User: The target is a beta/gamma crystallin domain-containing protein from Streptomycetaceae.

Target sequence: MNQTSCTTGDLLHIWGHYTRPLISGPSGPFEFCAANAGTMGLGIGAWVDKISTGNNDIQMNDANGATVRISRWNIVTFPNQPPNIASIQIF

Starting nanobody, numbered sequentially: QVQLQESGGGLVQAGGSLRLSCAASGRLFSDAIFAWFRQTPGKEREFVAAIIYSSGFRLYADSVKGRLTISRGNAKNTVSLQMNVLKPDDTAVYYCAAFQYEDDDYTDYWGQGTQVTVSS

Predicted starting complex, target first:
């Protein structure tokens, strides 16, 4: 799985935010795009607000071990309770 | 218990490049987050870039996207900041930081900083 510039709609595109306890580290909103099969850990304190899968079948693995699978060509938004995500996988 | 040492700072002309390095020693966990911050006199520290060492996940401040690249370095527990197309506004002391989840909280570790000066 490779991070890339968010240039096309066929990329995995994730919008999220970090919350405390990262007082001095990266906090607030983040955004990234990715392609190719693999897994990417997001560290502790990452919350996913929106995801556009593009041409990718994906799984989110939350901090408690639960999984959410989302097929390609879908946009999912989490307005009230964004999941706390430990890693993202592209199949 | 983690010590950080920056290197690679210096004087460079606008449009030039520099590569900063940060080496960590001590008890570093695999999920540690490394980051670069920069500071000019009289201003608050500014976030530049971060990398989660184990996964390679990277984040950048908007002001540096496309010009600065954080990566894992060649040696163990080393990260680097490749700085391209440097501008006078990039002049600052650059600090390496590491954030490590210990005892139900993050512990912050900071280097002493390395000066980057970009002349017009």
């Amino acid at each position: 799985m490779n991070q890339t510039s968010c240039t096309t709609g066929d990329l995995l595109h994730i919008w999220g935010h970090y919350t405390r306890p990262l007082i001095s580290g990266p906090s607030g909103p983040f955004e990234f795009c990715a392609a190719n099969a693999g897994t990417m850990g997001l560290g502790i304190g990452a919350w996913v607000d929106k995801i556009s899968t593009g041409n990718n079948d994906i799984q989110m693995n939350d901090a408690n071990g639960a999984t959410v699978r989302i097929s390609r060509w879908n946009i999912v938004t989490f307005p009230n309770q964004p999941p706390n995500i430990a890693s993202i996988q592209i199949f | 218990q983690v010590q950080l040492q920056e290197s690679g700072g210096g004087l460079v002309q606008a449009g030039g490049s520099l590569r900063l390095s940060c080496a960590a020693s001590g008890r570093l966990f695999s999920d540690a987050i490394f980051a670069w911050f920069r500071q000019t006199p009289g201003k608050e520290r500014e976030f530049v870039a971060a990398i989660i060492y184990s996964s390679g996940f990277r984040l950048y401040a908007d002001s540096v996207k496309g010009r600065l690249t954080i990566s894992r370095g060649n040696a163990k527990n080393t990260v680097s900041l490749q700085m391209n197309v440097l501008k006078p506004d990039d002049t600052a002391v650059y600090y390496c930081a590491a954030f490590q989840y210990e005892d139900d909280d993050y512990t912050d570790y900071w280097g002493q900083g390395t000066q980057v000066t970009v002349s017009s």

Advisor: All structures and binding outcomes here come from computation, with no laboratory measurement behind them.

User: What happens on mutating the nanobody's aspartate 31 to glutamate, leucine 59 to alanine and phenylalanine 99 to isoleucine?

Advisor: The design underperforms the starting baseline in silico. Originally, Asp31 in CDR1 grazes target Ile44, Leu59 in CDR2 rests on target Tyr18, Pro26 and Phe30, and Phe99 in CDR3 meets target Ser24 and Gly25. The variant has no reliable pose. Lost hydrophobic bulk may matter, but no single mutation can be blamed.

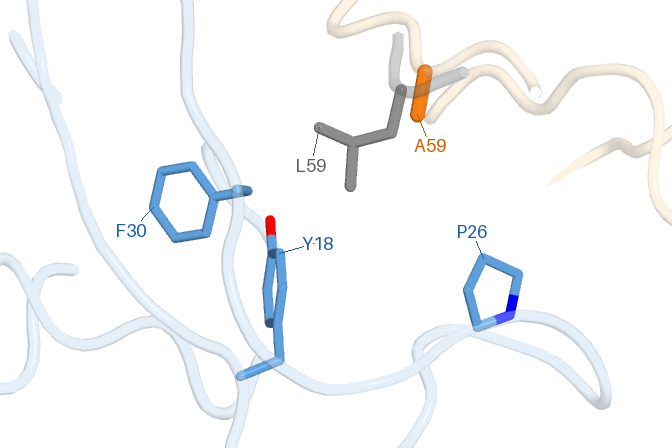
Leucine 59 to alanine near target Tyr18, Pro26 and Phe30, with the old side chain gray, the new one orange and target residues blue. Each close-up shows one of several predicted models, with close polar atoms joined by dashes; the discussion ignores those that don't recur across predictions.

User: What about serine 55 to leucine?

Advisor: It underperforms by a wide margin in silico. Ser55 in CDR2 lies against target Gly41 and hydrogen-bonds to its backbone. Leucine is bulkier and has no hydroxyl for that bond, which may explain why no convincing complex emerges.

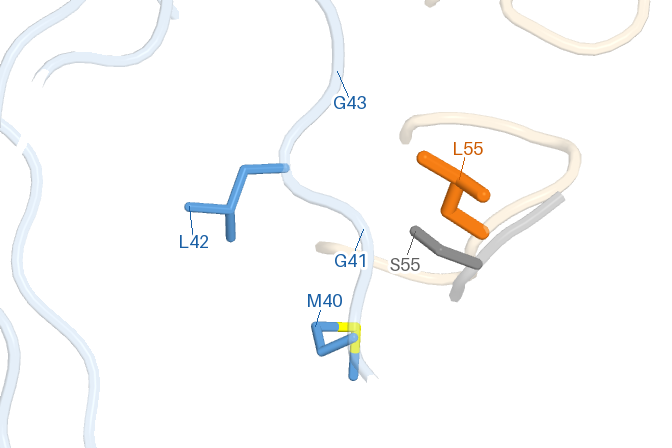
Serine 55 to leucine beside target Met40, Gly41, Leu42 and Gly43.

User: And arginine 58 to aspartate, leucine 59 to isoleucine and aspartate 108 to asparagine?

Advisor: Together they underperform in silico. Position 58 in CDR2 keeps its backbone hydrogen bond to target Gln3, and aspartate adds another. However, Ile59 retains target Tyr18 and Phe30 while losing Pro26, and Asn108 in CDR3 drops the hydrogen bond to target Ser24. The losses may outweigh the gain.

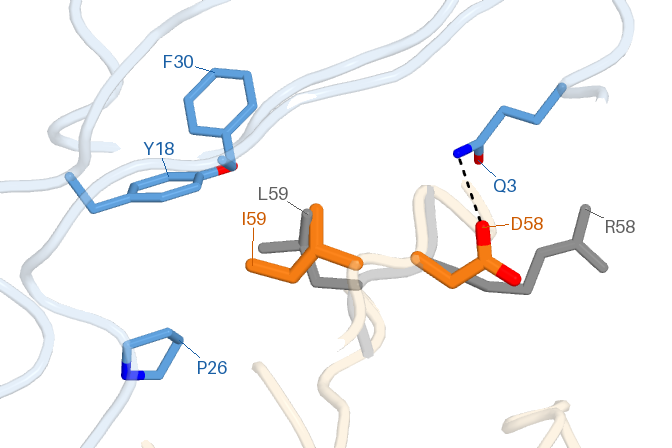
Leucine 59 to isoleucine and arginine 58 to aspartate, with target Gln3, Tyr18, Pro26 and Phe30.

User: How does phenylalanine 57 to isoleucine fare?

Advisor: In silico, it underperforms badly. Phe57 in CDR2 nestles among target Gln3, Phe32, Met40 and Leu42, a largely hydrophobic patch. With isoleucine the pose becomes uncertain, suggesting that a smaller, branched side chain cannot replace the flat ring.

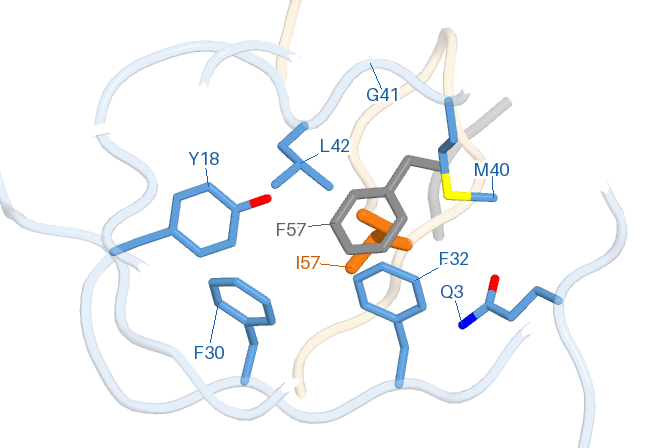
Phenylalanine 57 to isoleucine among target Gln3, Phe32, Met40 and Leu42.

User: Suppose we change phenylalanine 57 to aspartate, aspartate 105 to valine and tyrosine 106 to serine?

Advisor: That design underperforms heavily in silico, and its placement is unresolved. In the baseline's CDR3, Asp105 has no lasting target contact, while Tyr106 leans on target Leu22 and Ile44. Serine removes that ring, and Asp57 would bring charge into a hydrophobic patch. Either could be costly.

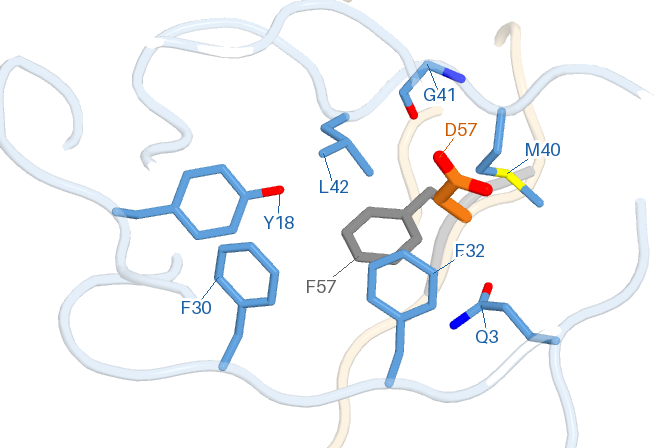
Phenylalanine 57 to aspartate, with the variant laid onto the earlier pose near target Phe32, Met40 and Leu42.

User: What does aspartate 108 to valine do?

Advisor: It roughly matches the baseline in silico. Valine gives up the hydrogen bond to target Ser24 and finds no stable partner, while the nanobody's Asp105 gains a salt bridge to target Arg20. The old bond may be dispensable, or the new pairing may compensate. The baseline stays.

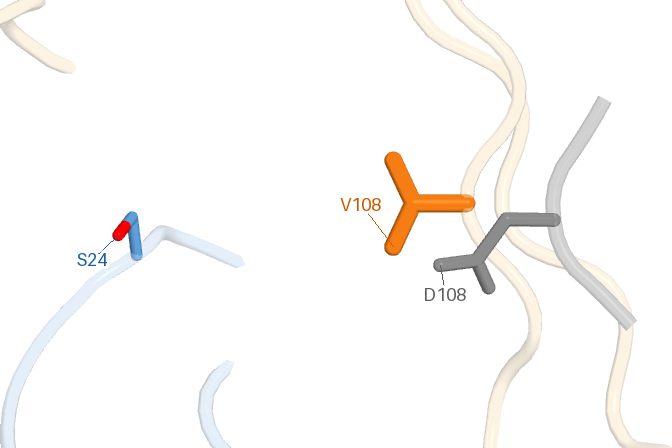
Aspartate 108 to valine near target Ser24.

User: And phenylalanine 57 to tyrosine?

Advisor: This mutation greatly underperforms in silico, with no dependable pose. Tyrosine keeps the ring but adds a hydroxyl, which may lack room or a polar partner near target Phe32, Met40 and Leu42. The site appears selective for both shape and nonpolar character.

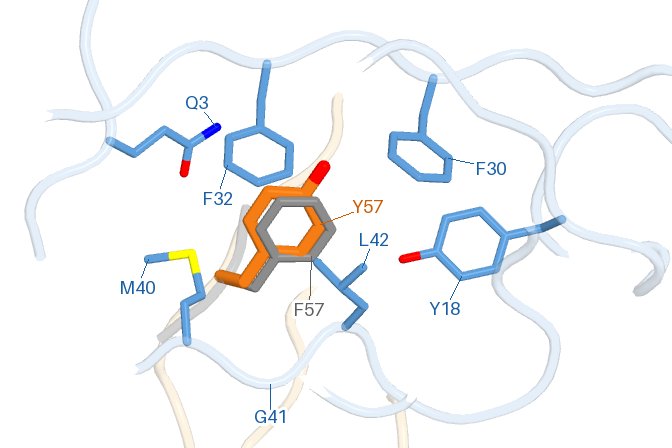
Phenylalanine 57 to tyrosine among target Phe32, Met40 and Leu42.

User: What comes of tyrosine 106 to isoleucine?

Advisor: It outperforms in silico and becomes the baseline. Tyrosine touched target Leu22 and Ile44. Isoleucine keeps Ile44, meets target Thr19 and Arg20, and hydrogen-bonds to Arg20 through its backbone. CDR1 also engages: Asp31 settles against target Gly43 and forms a backbone-to-backbone hydrogen bond with Ile44, while Ile33 reaches target Tyr18. The smaller side chain plausibly lets both loops seat more closely.

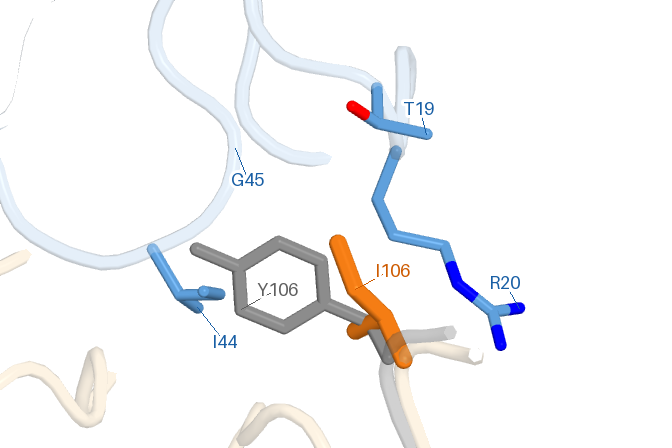
Tyrosine 106 to isoleucine near target Thr19, Arg20 and Ile44, with the old binder laid onto the new pose.

User: How about tyrosine 101 to lysine?

Advisor: Lysine outperforms in silico, so it joins Ile106 in the baseline. Both side chains at this CDR3 position rest on target Ile44. Lysine's carbon chain can supply nonpolar contact while its charge stays in water, but the unchanged contacts do not explain the gain.

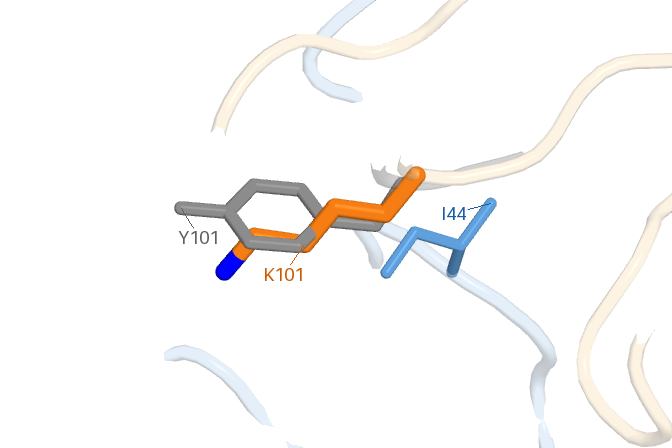
Tyrosine 101 to lysine beside target Ile44.

User: What if we combine arginine 58 to threonine, leucine 59 to lysine and lysine 101 to tryptophan?

Advisor: The combination underperforms sharply in silico. Thr58 preserves the backbone bond to target Gln3, and Trp101 still meets target Ile44. Lys59 keeps target Phe30 and hydrogen-bonds to the backbone of target Pro29, but leaves Tyr18. The nanobody's Phe57 also loses target Leu42. Weakened hydrophobic packing is a possible cause, though no mutation is isolated.

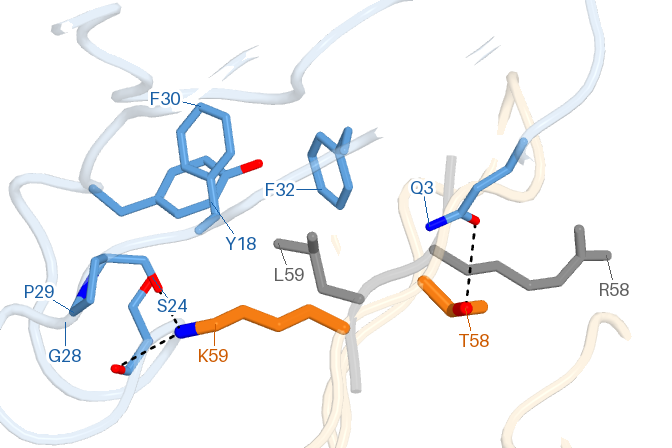
Leucine 59 to lysine and arginine 58 to threonine, with target Gln3, Tyr18, Pro29 and Phe30.

User: And threonine 107 to lysine?

Advisor: The result underperforms the baseline in silico. Thr107 in CDR3 only brushes target Arg20, and lysine makes no persistent contact. The nanobody's Ile33 also loses target Gly43, so the cost may be indirect.

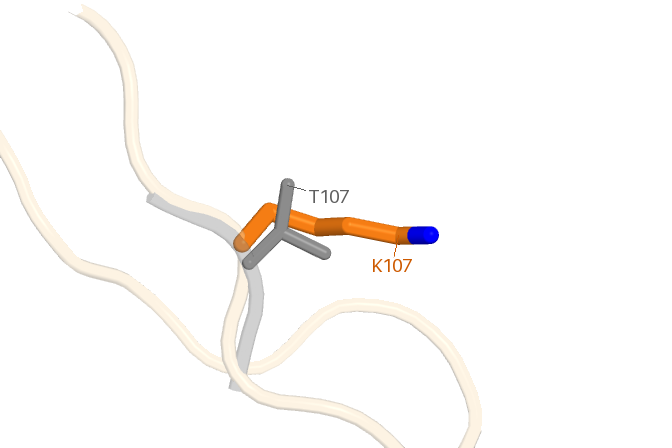
Threonine 107 to lysine, with no target residue close enough to be drawn.

User: What is the effect of phenylalanine 99 to threonine?

Advisor: In silico it underperforms by a long way. Phe99 only skims target Arg20 and Ile44 in this baseline. Threonine hydrogen-bonds to target Ser24, but the nanobody shifts, bringing framework Phe37 onto Ser24 too. Asp31 loses target Gly43 and its backbone bond to Ile44, and Ile33 leaves target Tyr18. The ring may therefore support the pose despite its light contact.

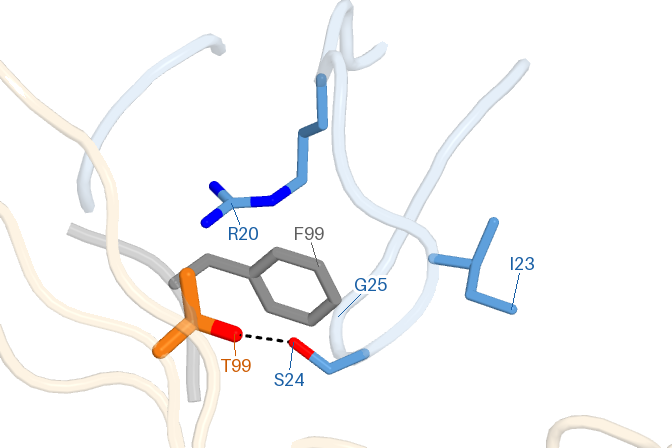
Phenylalanine 99 to threonine near target Arg20, Ile23, Ser24 and Gly25.

User: What about isoleucine 52 to leucine, arginine 58 to methionine and aspartate 108 to tryptophan?

Advisor: These mutations underperform severely in silico. Met58 adds packing to the backbone bond with target Gln3, and Trp108 reaches target Ile23 and Ser24, where aspartate only grazed Arg20. But Leu52 in CDR2 keeps target Leu42 while losing Gly43. Asp31 again loses target Gly43 and the Ile44 bond, and Ile33 loses target Tyr18. The new packing apparently cannot make up for loosening CDR1.

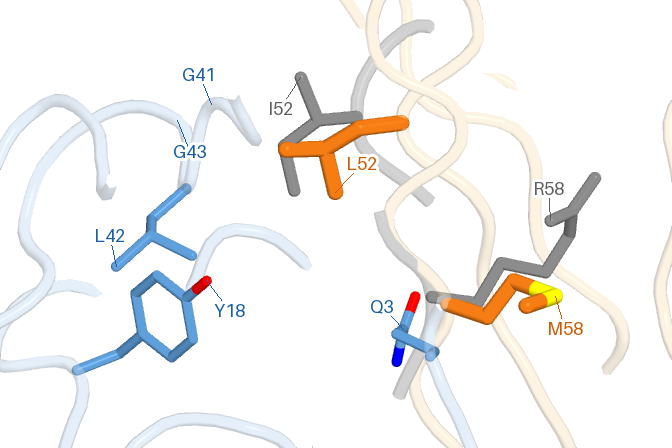
Isoleucine 52 to leucine and arginine 58 to methionine, with target Gln3, Leu42 and Gly43.

User: And phenylalanine 29 to serine, isoleucine 52 to valine and threonine 107 to lysine?

Advisor: This design outperforms in silico, and all three mutations enter the baseline. Val52, beta-branched like isoleucine, keeps target Leu42 and Gly43. Position 29 in CDR1 has no sustained target contact before or after, and Lys107 gives up the faint touch on target Arg20. Since Lys107 alone underperformed, the gain presumably involves one or both of the other mutations, but the contacts do not reveal how.

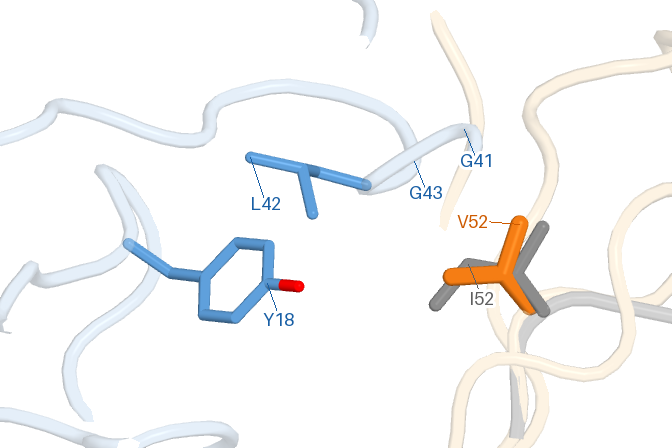
Isoleucine 52 to valine near target Tyr18, Leu42 and Gly43.

User: How do aspartate 31 to tryptophan, serine 55 to asparagine and arginine 58 to tyrosine fare?

Advisor: They underperform drastically in silico. Trp31 keeps target Gly43 and the backbone bond to Ile44, but trades packing on Ile44 for Gly41. Asn55 still hydrogen-bonds to target Gly41 without nestling against it. Tyr58 keeps its bond to target Gln3 and adds packing, while Val52 loses target Leu42. Larger side chains may crowd this stretch even though the hydrogen bonds survive.

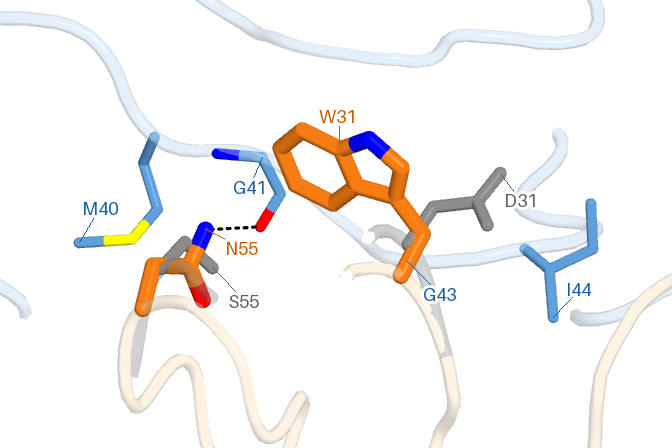
Aspartate 31 to tryptophan and serine 55 to asparagine, with target Gly41, Gly43 and Ile44.

User: What does phenylalanine 99 to isoleucine do alone?

Advisor: It underperforms in silico, though less than threonine did against an earlier baseline. Phenylalanine lightly touches target Ile23 and Ile44, whereas isoleucine only grazes Ile44. Both substitutions fit the idea that a large ring helps support the interface here.

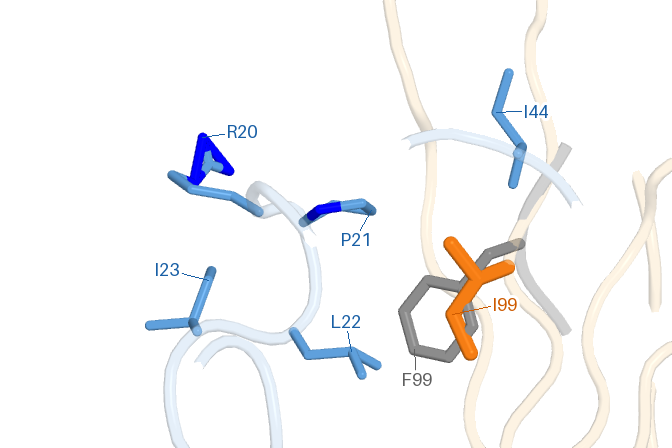
Phenylalanine 99 to isoleucine near target Arg20, Ile23 and Ile44.

User: And arginine 58 to phenylalanine?

Advisor: The design is about level with the baseline in silico and is not carried forward. The backbone hydrogen bond to target Gln3 persists, and the ring adds packing there without clear benefit. This position seems to contribute mainly through its backbone.

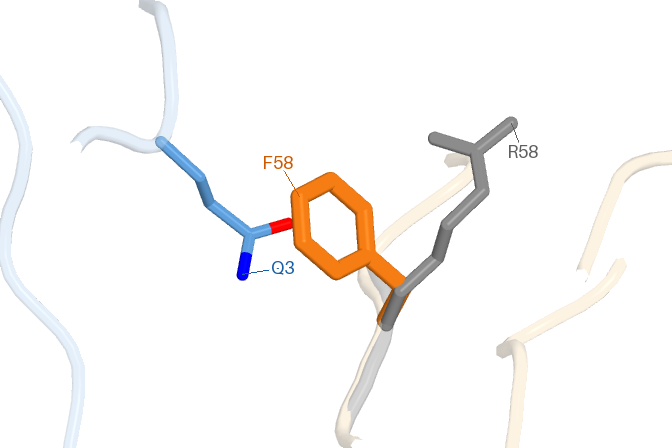
Arginine 58 to phenylalanine beside target Gln3.

User: Which design is best overall, and what does this target want?

Advisor: The best carries phenylalanine 29 to serine, isoleucine 52 to valine, tyrosine 101 to lysine, tyrosine 106 to isoleucine and threonine 107 to lysine. It far outperforms the start in silico, with a confidently predicted interface.

Final sequence: QVQLQESGGGLVQAGGSLRLSCAASGRLSSDAIFAWFRQTPGKEREFVAAIVYSSGFRLYADSVKGRLTISRGNAKNTVSLQMNVLKPDDTAVYYCAAFQKEDDDIKDYWGQGTQVTVSS

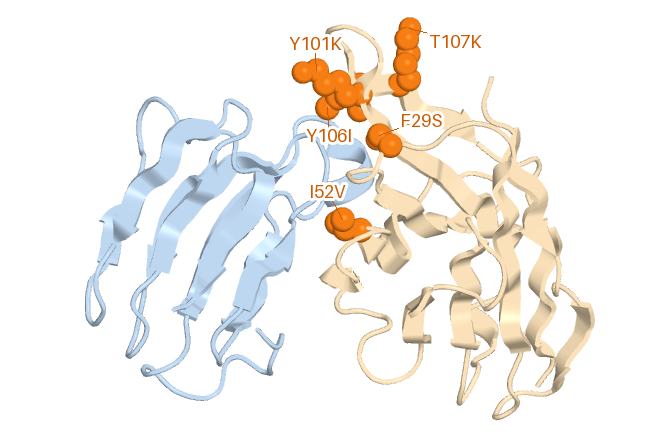
The final complex, with the target pale blue, the binder pale orange and side chains that differ from the start as orange spheres.

In CDR2, the predictions favor phenylalanine at 57 against target Phe30, Phe32, Met40 and Leu42, and a small serine at 55 bonding to target Gly41. Val52 suits target Leu42 and Gly43, and Leu59 covers target Tyr18 and Phe30, though both positions were only varied in combinations. Position 58 supplies a backbone bond to target Gln3 and accepts arginine or phenylalanine.

Around target Ile44, the predictions favor isoleucine at 106 and lysine at 101 over tyrosine, with phenylalanine retained at 99. The best design also holds CDR1 close, with Asp31 bonded backbone to backbone with target Ile44 and Ile33 against target Tyr18.

They disfavor replacing Phe57, even with tyrosine, adding bulk at 55 and shrinking Phe99. New contacts elsewhere are not expected to improve binding if they cost the close fit along target Gly41 to Ile44.